A minibinder against the CRISPR-associated protein Csx16

The target was bacterial Csx16, or possibly one domain of it: MTVWLVSRHPGAGEWVRRQGIRVDRQVEELDPAQVAAGDVVLGTLPLHLAAAVCERGARFWALSLDVPREWRGRELSAGDMDRLGARLEEFRVERRPGTRPEPAAAGEEEGR

The starting binder had 63 residues: MRTIIAEIIYNEEDGEITFRVRITDDDDGEVTERNVYFTASDFPPGFTDDDVFEAASYEINFI

This is the structural model for those sequences.
């Protein structure tokens, strides 16, 4: 089991450890192909990557905080993250297949 | 924990695409819905559900 932290905040690793949570790897961007079933992914992911990690049998915990406009671009310490209301919340993200017309049009396109 | 169900709805008549996200709070059952809208012309021919999902995913943030 690997615990991934996905964050661009340099203080995020320390903040997570202060919550009593192990962090094995910290990355700014996650490749879902590297995630194994039973892994835990913490931090910030776009929805499609969150769905991908959940589909692989990993758990996803979103790290949320409210960054005021005057703080944007600043490096945040773990203490700063606490003051900004940093928290972890588990999401289960599922995607449903889309419904679209049968691909008979694709076969017709090949029928030169 | 909150559960997010994402689905894509294709309107065959005009090529409209709705990316729908329903977020359920597992503790109290409250449901929030968000939609992102596209048209088929927003994508190259032969696009897949993955293309729509990825495009929409950058417009929806976790709160």
């Amino acid at each position: 089991m690997t615990v991934w932290l996905v964050s661009r905040h340099p203080g995020a690793g320390e903040w997570v450890r202060r919550q009593g949570i192990r962090v094995d790897r910290q990355v700014e961007e996650l490749d879902p192909a590297q995630v194994a079933a039973g892994d835990v992914v913490l931090g910030t992911l776009p929805l499609h990557l969150a769905a991908a990690v959940c589909e692989r049998g990993a758990r996803f915990w979103a790290l949320s905080l409210d960054v005021p406009r005057e703080w944007r671009g600043r490096e945040l310490s773990a203490g700063d993250m606490d003051r900004l209301g940093a928290r972890l919340e588990e999401f289960r993200v599922e995607r449903r297949p889309g419904t679209r017309p049968e691909p008979a049009a694709a076969g017709e396109e090949e029928g030169r | 924990m909150r559960t997010i169900i994402a689905e894509i709805i294709y309107n065959e008549e005009d090529g409209e695409i709705t990316f729908r996200v329903r977020i359920t709070d597992d503790d109290d059952g409250e449901v929030t819905e968000r939609n992102v809208y596209f048209t088929a012309s927003d994508f190259p021919p032969g696009f897949t559900d993955d293309d729509v999902f990825e495009a929409a995913s950058y417009e929806i943030n976790f709160i």

At the site, the binder's first strand paired with the target's backbone from Glu90 to Arg96. Binder Ile4, Phe19, Phe53 and Phe62 gathered around target Leu47, while the binder's helix met target His48 and Arg95. All structures and effects here came from prediction rather than measurement, and real binding may differ. Each mutant was made from the template, the best design up to that point.

The first mutant combined Glu12Asp, at a loop position with no steady contact, and Glu54Asp, at a helix position resting against target His48. Following these mutations, the complex was predicted to hold about as before. Asp12 remained free and Asp54 only grazed target Pro46 and His48, suggesting that the packing of Glu54 mattered little.

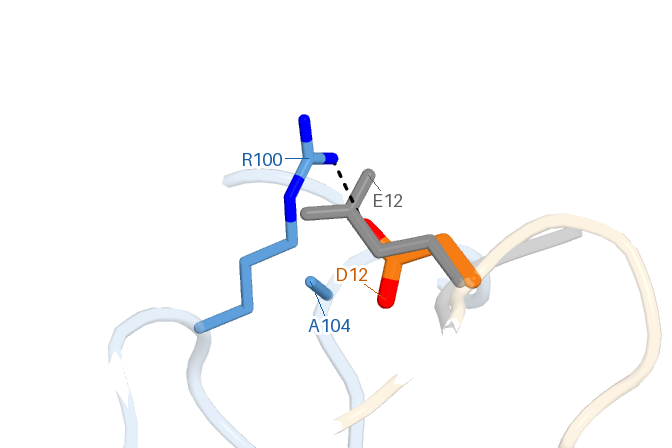
Glu12Asp near target Arg100 and Ala104, with the old side chain gray, the new one orange and target residues blue. Each close-up shows one of several predicted models, with close polar atoms joined by dashes; only those that persist from model to model count as bonds in the text.

Tyr10Leu, Phe47Gln and Thr48Asp came next. Tyr10 had leaned on target Arg100; the other two lacked steady partners. As a variant of the template, this was predicted to be about equally effective. Leu10 still met Arg100 and formed a backbone hydrogen bond with target Thr99, so the aromatic ring appeared dispensable.

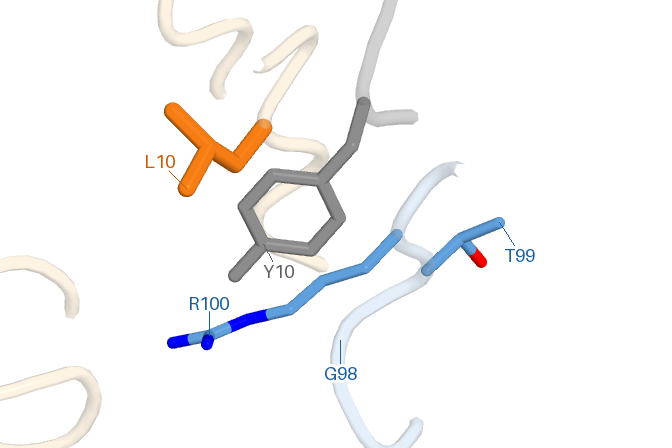
Tyr10Leu beside target Gly98, Thr99 and Arg100.

Ile4Thr, Ile8Val and Asp50Pro were made together. Ile4 had nestled among target Leu47, Phe91 and Val93, Ile8 had brushed Gly98 and Thr99, and Asp50 had formed a salt bridge with Arg95. With these installed, the binder was predicted to be far inferior, and it could not be placed reliably on the target. A polar threonine in a hydrophobic cluster, or a proline disturbing the helix and removing its salt bridge, could have been responsible.

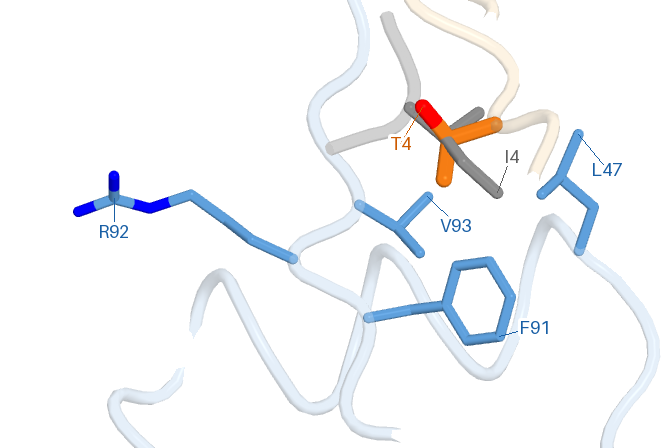
Ile4Thr laid onto the template's pose, with target Leu47, Phe91, Arg92 and Val93.

Another mutant carried Thr3Asp, Phe53Tyr and Phe62Gly. Thr3 had skimmed target Arg92, Phe53 had touched Leu47, His48, Ala51 and Arg95, and Phe62 had covered a hydrophobic patch including Leu47 and Phe60. After these mutations, the modelled complex was about as strong as before. Tyr53 kept most of the old ring's partners, whereas Gly62 made no steady contact. The contacts did not explain why losing Phe62 was tolerated.

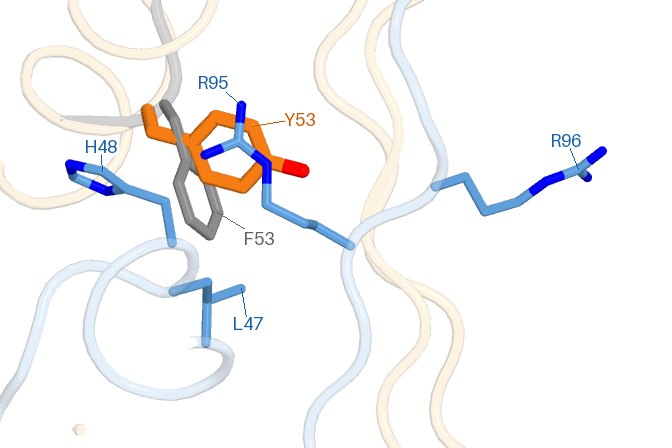
Phe53Tyr with target Leu47, His48, Arg95 and Arg96.

Ile8Ala shortened a strand residue that had only brushed target Gly98 and Thr99. This variant was predicted to be a stronger binder and became the template. Ala8 touched the target just as lightly, but binder Asp50 now reached target His48, and binder Ser57 hydrogen-bonded to the backbone of Leu47. Removing bulk may have let the interface settle better.

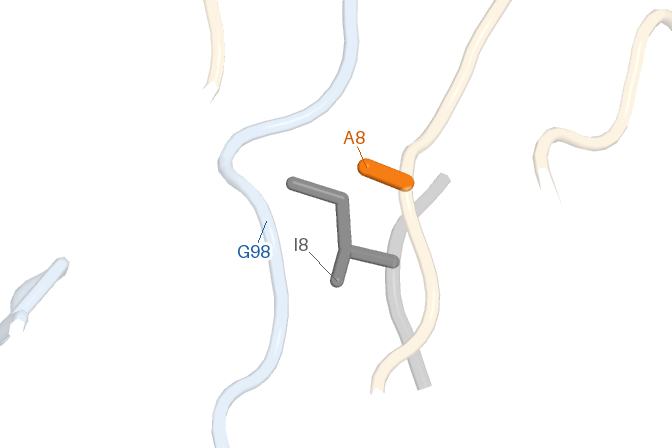
Ile8Ala near target Gly98.

Met1Asn was paired with Phe53Gln. Met1 had lain across target Glu90, Phe91 and Arg92, and Phe53 against Leu47, His48 and Arg95. With both installed, the binder was expected to be inferior. Asn1 held only Glu90, adding a hydrogen bond, and Gln53 only Arg95. The polar amides probably could not replace the lost nonpolar packing.

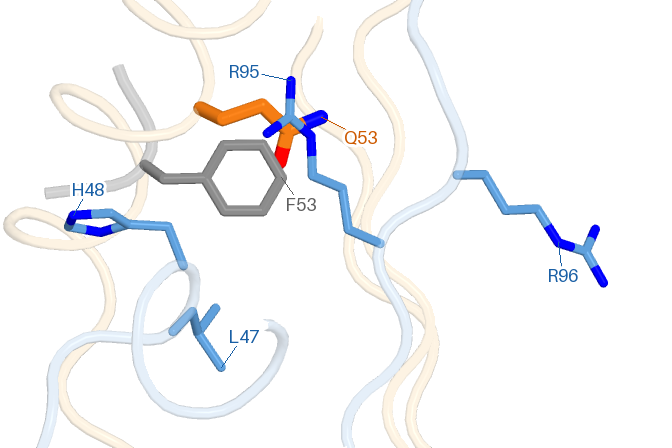
Phe53Gln with target Leu47, His48, Arg95 and Arg96.

Arg2Thr, Asp50Thr and Phe62Tyr followed. Arg2 and Asp50 had formed salt bridges with target Glu89 and Arg95, respectively, and Phe62 had touched Leu47, Phe60 and Ala62. Owing to these mutations, the modelled complex weakened. The pose shifted, Tyr62 moved toward target Leu45 and Pro46, and the salt bridges vanished, although Thr50 hydrogen-bonded to Arg95. Lost charge pairing was a plausible cause, but was not isolated.

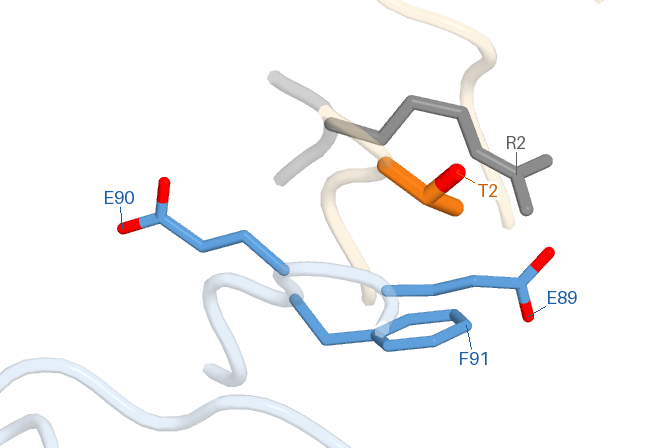
Arg2Thr beside target Glu89, Glu90 and Phe91.

Glu7Gln and Asp49Glu altered residues that had, respectively, rested on target Arg96 and hydrogen-bonded to the backbone of Gly98. As a variant of the template, this mutant was a stronger predicted binder, and both mutations were kept. Gln7 added a hydrogen bond to the backbone of target Pro97, and Glu49 a salt bridge with Arg95, presumably through its longer reach. Binder Ile9 and Tyr10 also engaged target Thr99, extending the strand pairing.

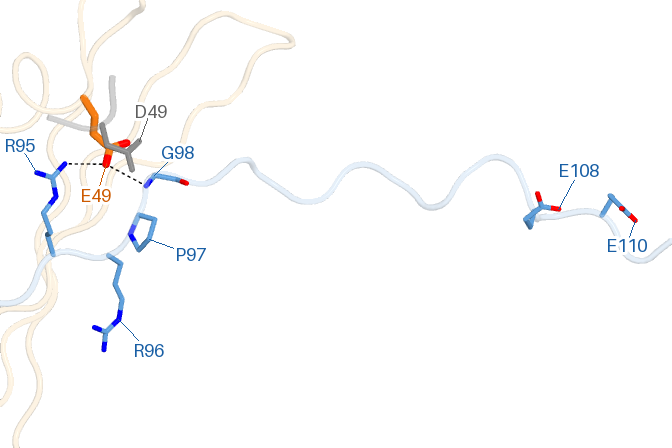
Asp49Glu with target Arg95, Arg96, Pro97 and Gly98.

Ile5Trp and Ile63Val changed one residue lying against target Arg96 and another against Leu45 and Pro46. With these installed, the binder proved inferior in prediction. Both new side chains kept the same partners, so the contacts left the decline unexplained.

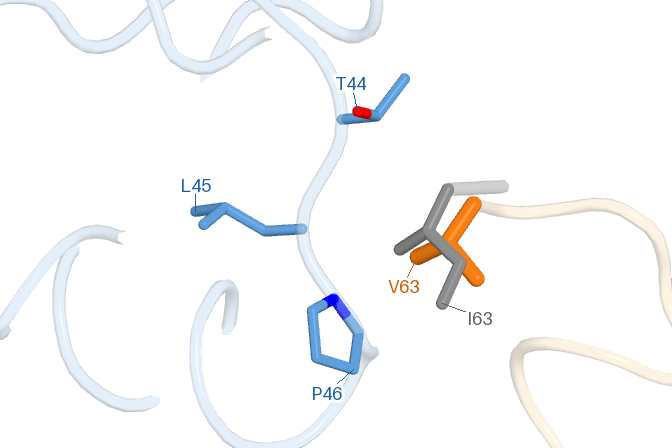
Ile63Val beside target Thr44, Leu45 and Pro46.

Glu12Asp was then combined with Arg20His and Ala40Tyr. Glu12 by now formed a salt bridge with target Arg100, while the others had no steady contact. Owing to this combination, the modelled complex strengthened, and all three mutations entered the template. Asp12 kept the bridge, His20 and Tyr40 stayed unengaged, and binder Phe62 gained target Leu45. The gain had no clear source, especially as Glu12Asp had earlier appeared in a neutral mutant.

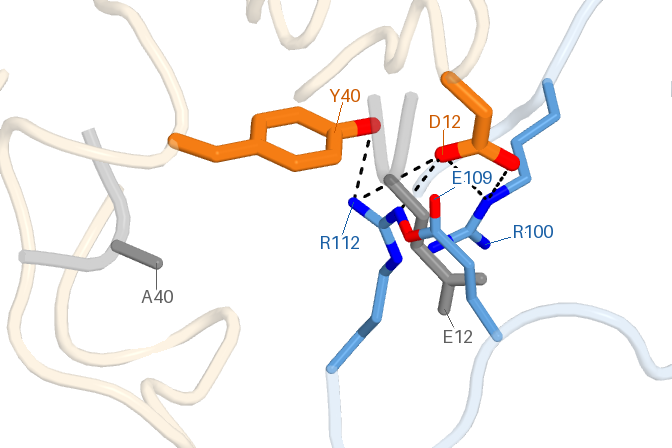
Glu12Asp and Ala40Tyr with target Arg100, Glu109 and Arg112.

Ala8Ile and Glu49Asp restored two starting residues. Ala8 had paired with the backbone of target Thr99, and Glu49 had held Arg95 and Gly98. This variant was predicted to bind more weakly than the template. Ile8 kept the backbone bond, but Asp49 scarcely reached either partner. The result fitted the earlier indications favoring a small residue at position 8 and a longer acid at 49.

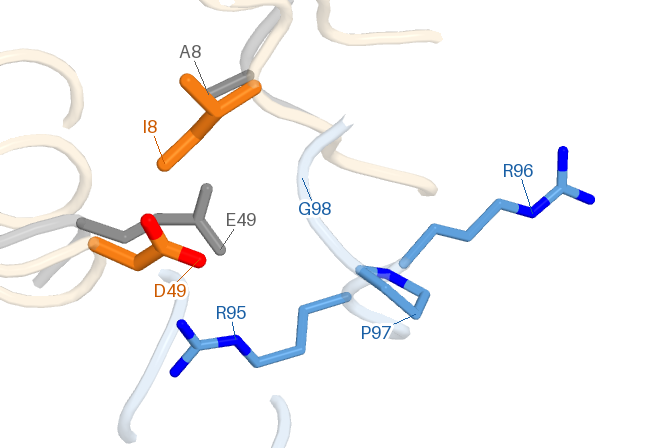
Glu49Asp and Ala8Ile with target Arg95 through Gly98.

Phe19His, Tyr40Trp and Phe62Tyr exchanged three rings. Both phenylalanines had touched target Leu47, Phe62 also meeting Leu45 and Phe60, while Tyr40 had been free. With the new rings installed, the binder was expected to be far inferior. His19 left Leu47, Trp40 met target Arg100, and Tyr62 traded packing on Leu47 and Phe60 for hydrogen bonds to the target's backbone. Added polarity around Leu47 was probably costly.

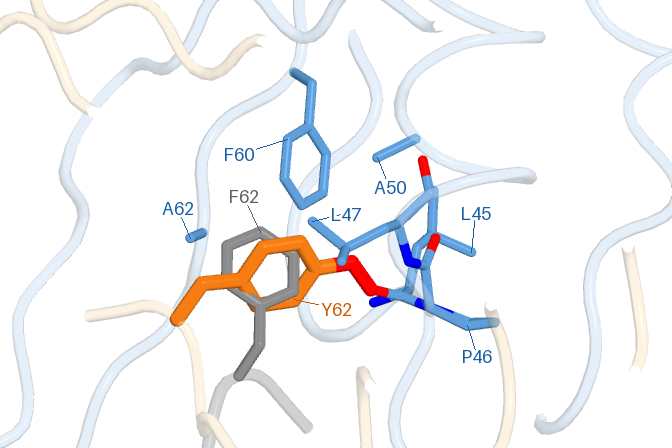
Phe62Tyr among target Leu45, Pro46, Leu47 and Phe60.

Met1Glu and Asn61Lys introduced charges where Met1 had covered target Glu90 through Arg92 and Asn61 had grazed Leu65, Val67 and Arg72. Owing to the pair, the predicted complex weakened. Glu1 formed a salt bridge with Arg92 but sat near the like-charged Glu90, and Lys61 found no steady partner. Binder Phe62 and Ile63 both lost target Leu45, suggesting a loosened C-terminal end.

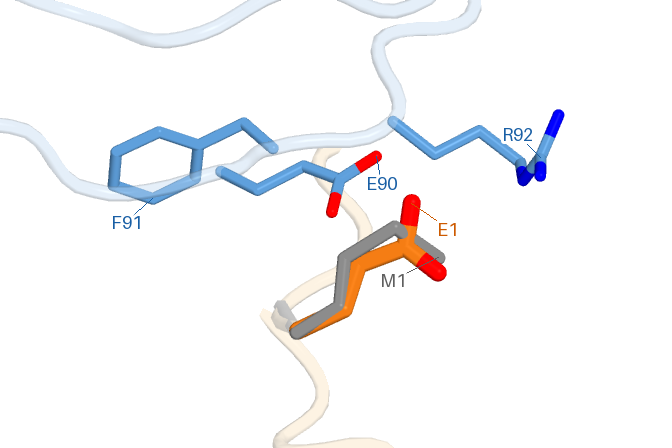
Met1Glu with target Glu90, Phe91 and Arg92.

Met1Tyr replaced the same methionine, together with Ala8Ser at the position paired with target Thr99. As a variant of the template, this was a weaker predicted binder. Tyr1 missed target Phe91, and although Ser8 kept its backbone bond, binder Ile9 lost its contact with Thr99. Either mutation might have been responsible.

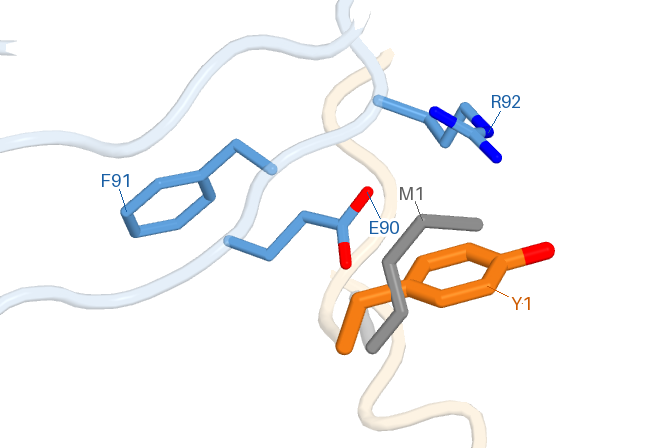
Met1Tyr with target Glu90, Phe91 and Arg92.

Met1Tyr and Ala8Ser were next joined by Arg2Gly. Arg2 had formed a salt bridge with target Glu89 and rested on Phe91. With all three installed, the binder was predicted to be far inferior to the template. Gly2 retained only the backbone bonds, and Tyr1 touched only target Glu90. The steeper decline than in the preceding mutant implicated Arg2Gly, through lost side-chain contacts or a more flexible strand.

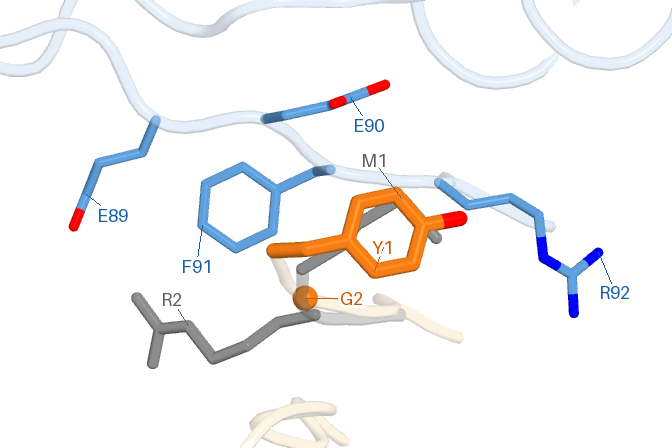
Arg2Gly and Met1Tyr along target Glu89 through Arg92.

Met1Glu was also made alone, removing the methionine from target Glu90, Phe91 and Arg92. After this mutation, the modelled complex held about as before. Glu1 lay against Glu90 despite their like charges. The earlier loss therefore seemed to involve Asn61Lys, by itself or in combination.

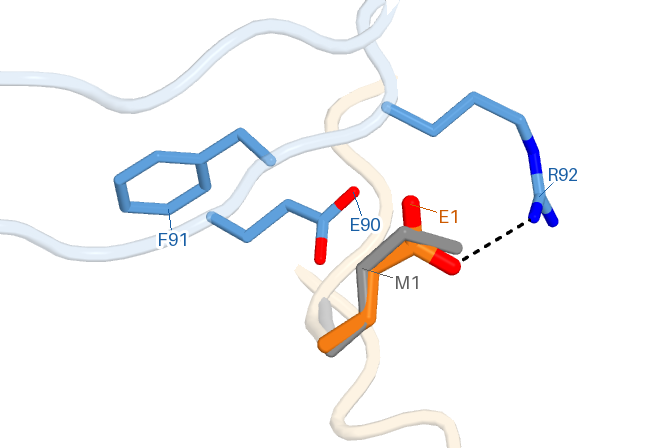
Met1Glu beside target Glu90, Phe91 and Arg92.

Ile9Val trimmed a side chain that had touched target Thr99 and Pro101. This variant was expected to bind about as effectively as the template. Val9 kept only Pro101, suggesting that packing against Thr99 contributed little.

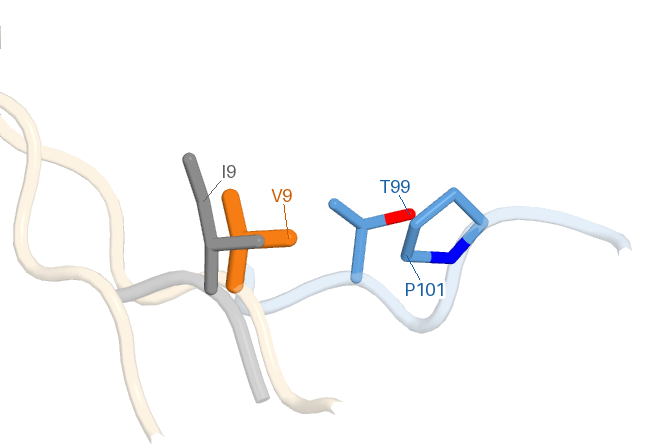
Ile9Val with target Thr99 and Pro101.

Glu13Arg and Phe53Val changed an unengaged loop residue and the ring lying against target Leu47, His48 and Arg95. With both installed, the binder was predicted to be inferior. Arg13 gained target Pro103 and a salt bridge with Glu109, and Val53 kept the ring's partners. However, binder Ile4 lost target Leu47, and binder Phe62 and Ile63 lost Leu45, so the smaller valine may have supported the hydrophobic cluster less well.

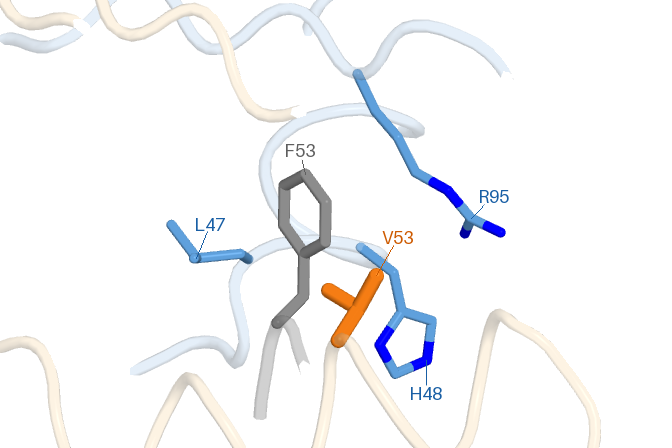
Phe53Val with target Leu47, His48 and Arg95.

The best design carried Glu7Gln, Ile8Ala, Glu12Asp, Arg20His, Ala40Tyr and Asp49Glu, had a confidently modelled interface, and was predicted to bind far better than the starting design: MRTIIAQAIYNDEDGEITFHVRITDDDDGEVTERNVYFTYSDFPPGFTEDDVFEAASYEINFI

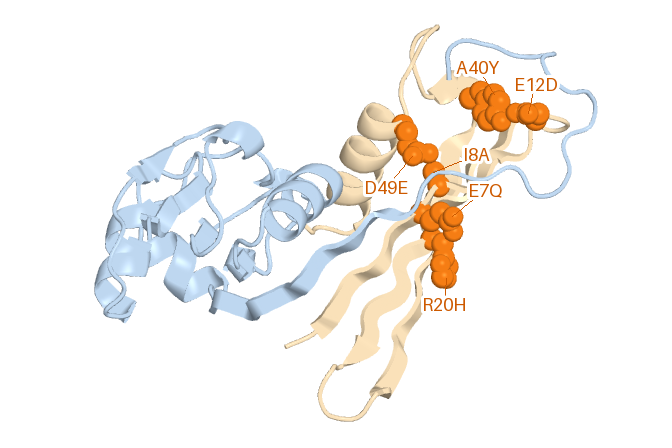
The final complex, with the target pale blue, the binder pale orange and the mutated side chains as orange spheres.

The predictions favored a binder strand paired with the target from Glu90 through Thr99, with a small alanine at position 8 and, in the best combination, glutamine at 7. They favored complementary charges along that edge: binder Arg2 against target Glu89, Glu49 and Asp50 against target Arg95, and an acid at 12 against target Arg100. Around target Leu47 they favored the binder's hydrophobic Ile4 and Phe19 and an aromatic ring at 53.

Glutamate at binder position 1 and valine at 9 were tolerated, as was glycine at 62 in one combination. The changes to avoid, mostly inferred from combined mutants, were loss of Arg2, polar residues at 4 or 19, proline at 50, a nonaromatic residue at 53, lysine at 61 and tyrosine at 62. New hydrogen bonds and peripheral salt bridges did not rescue predicted binding in mutants that gave up packing around target Leu47.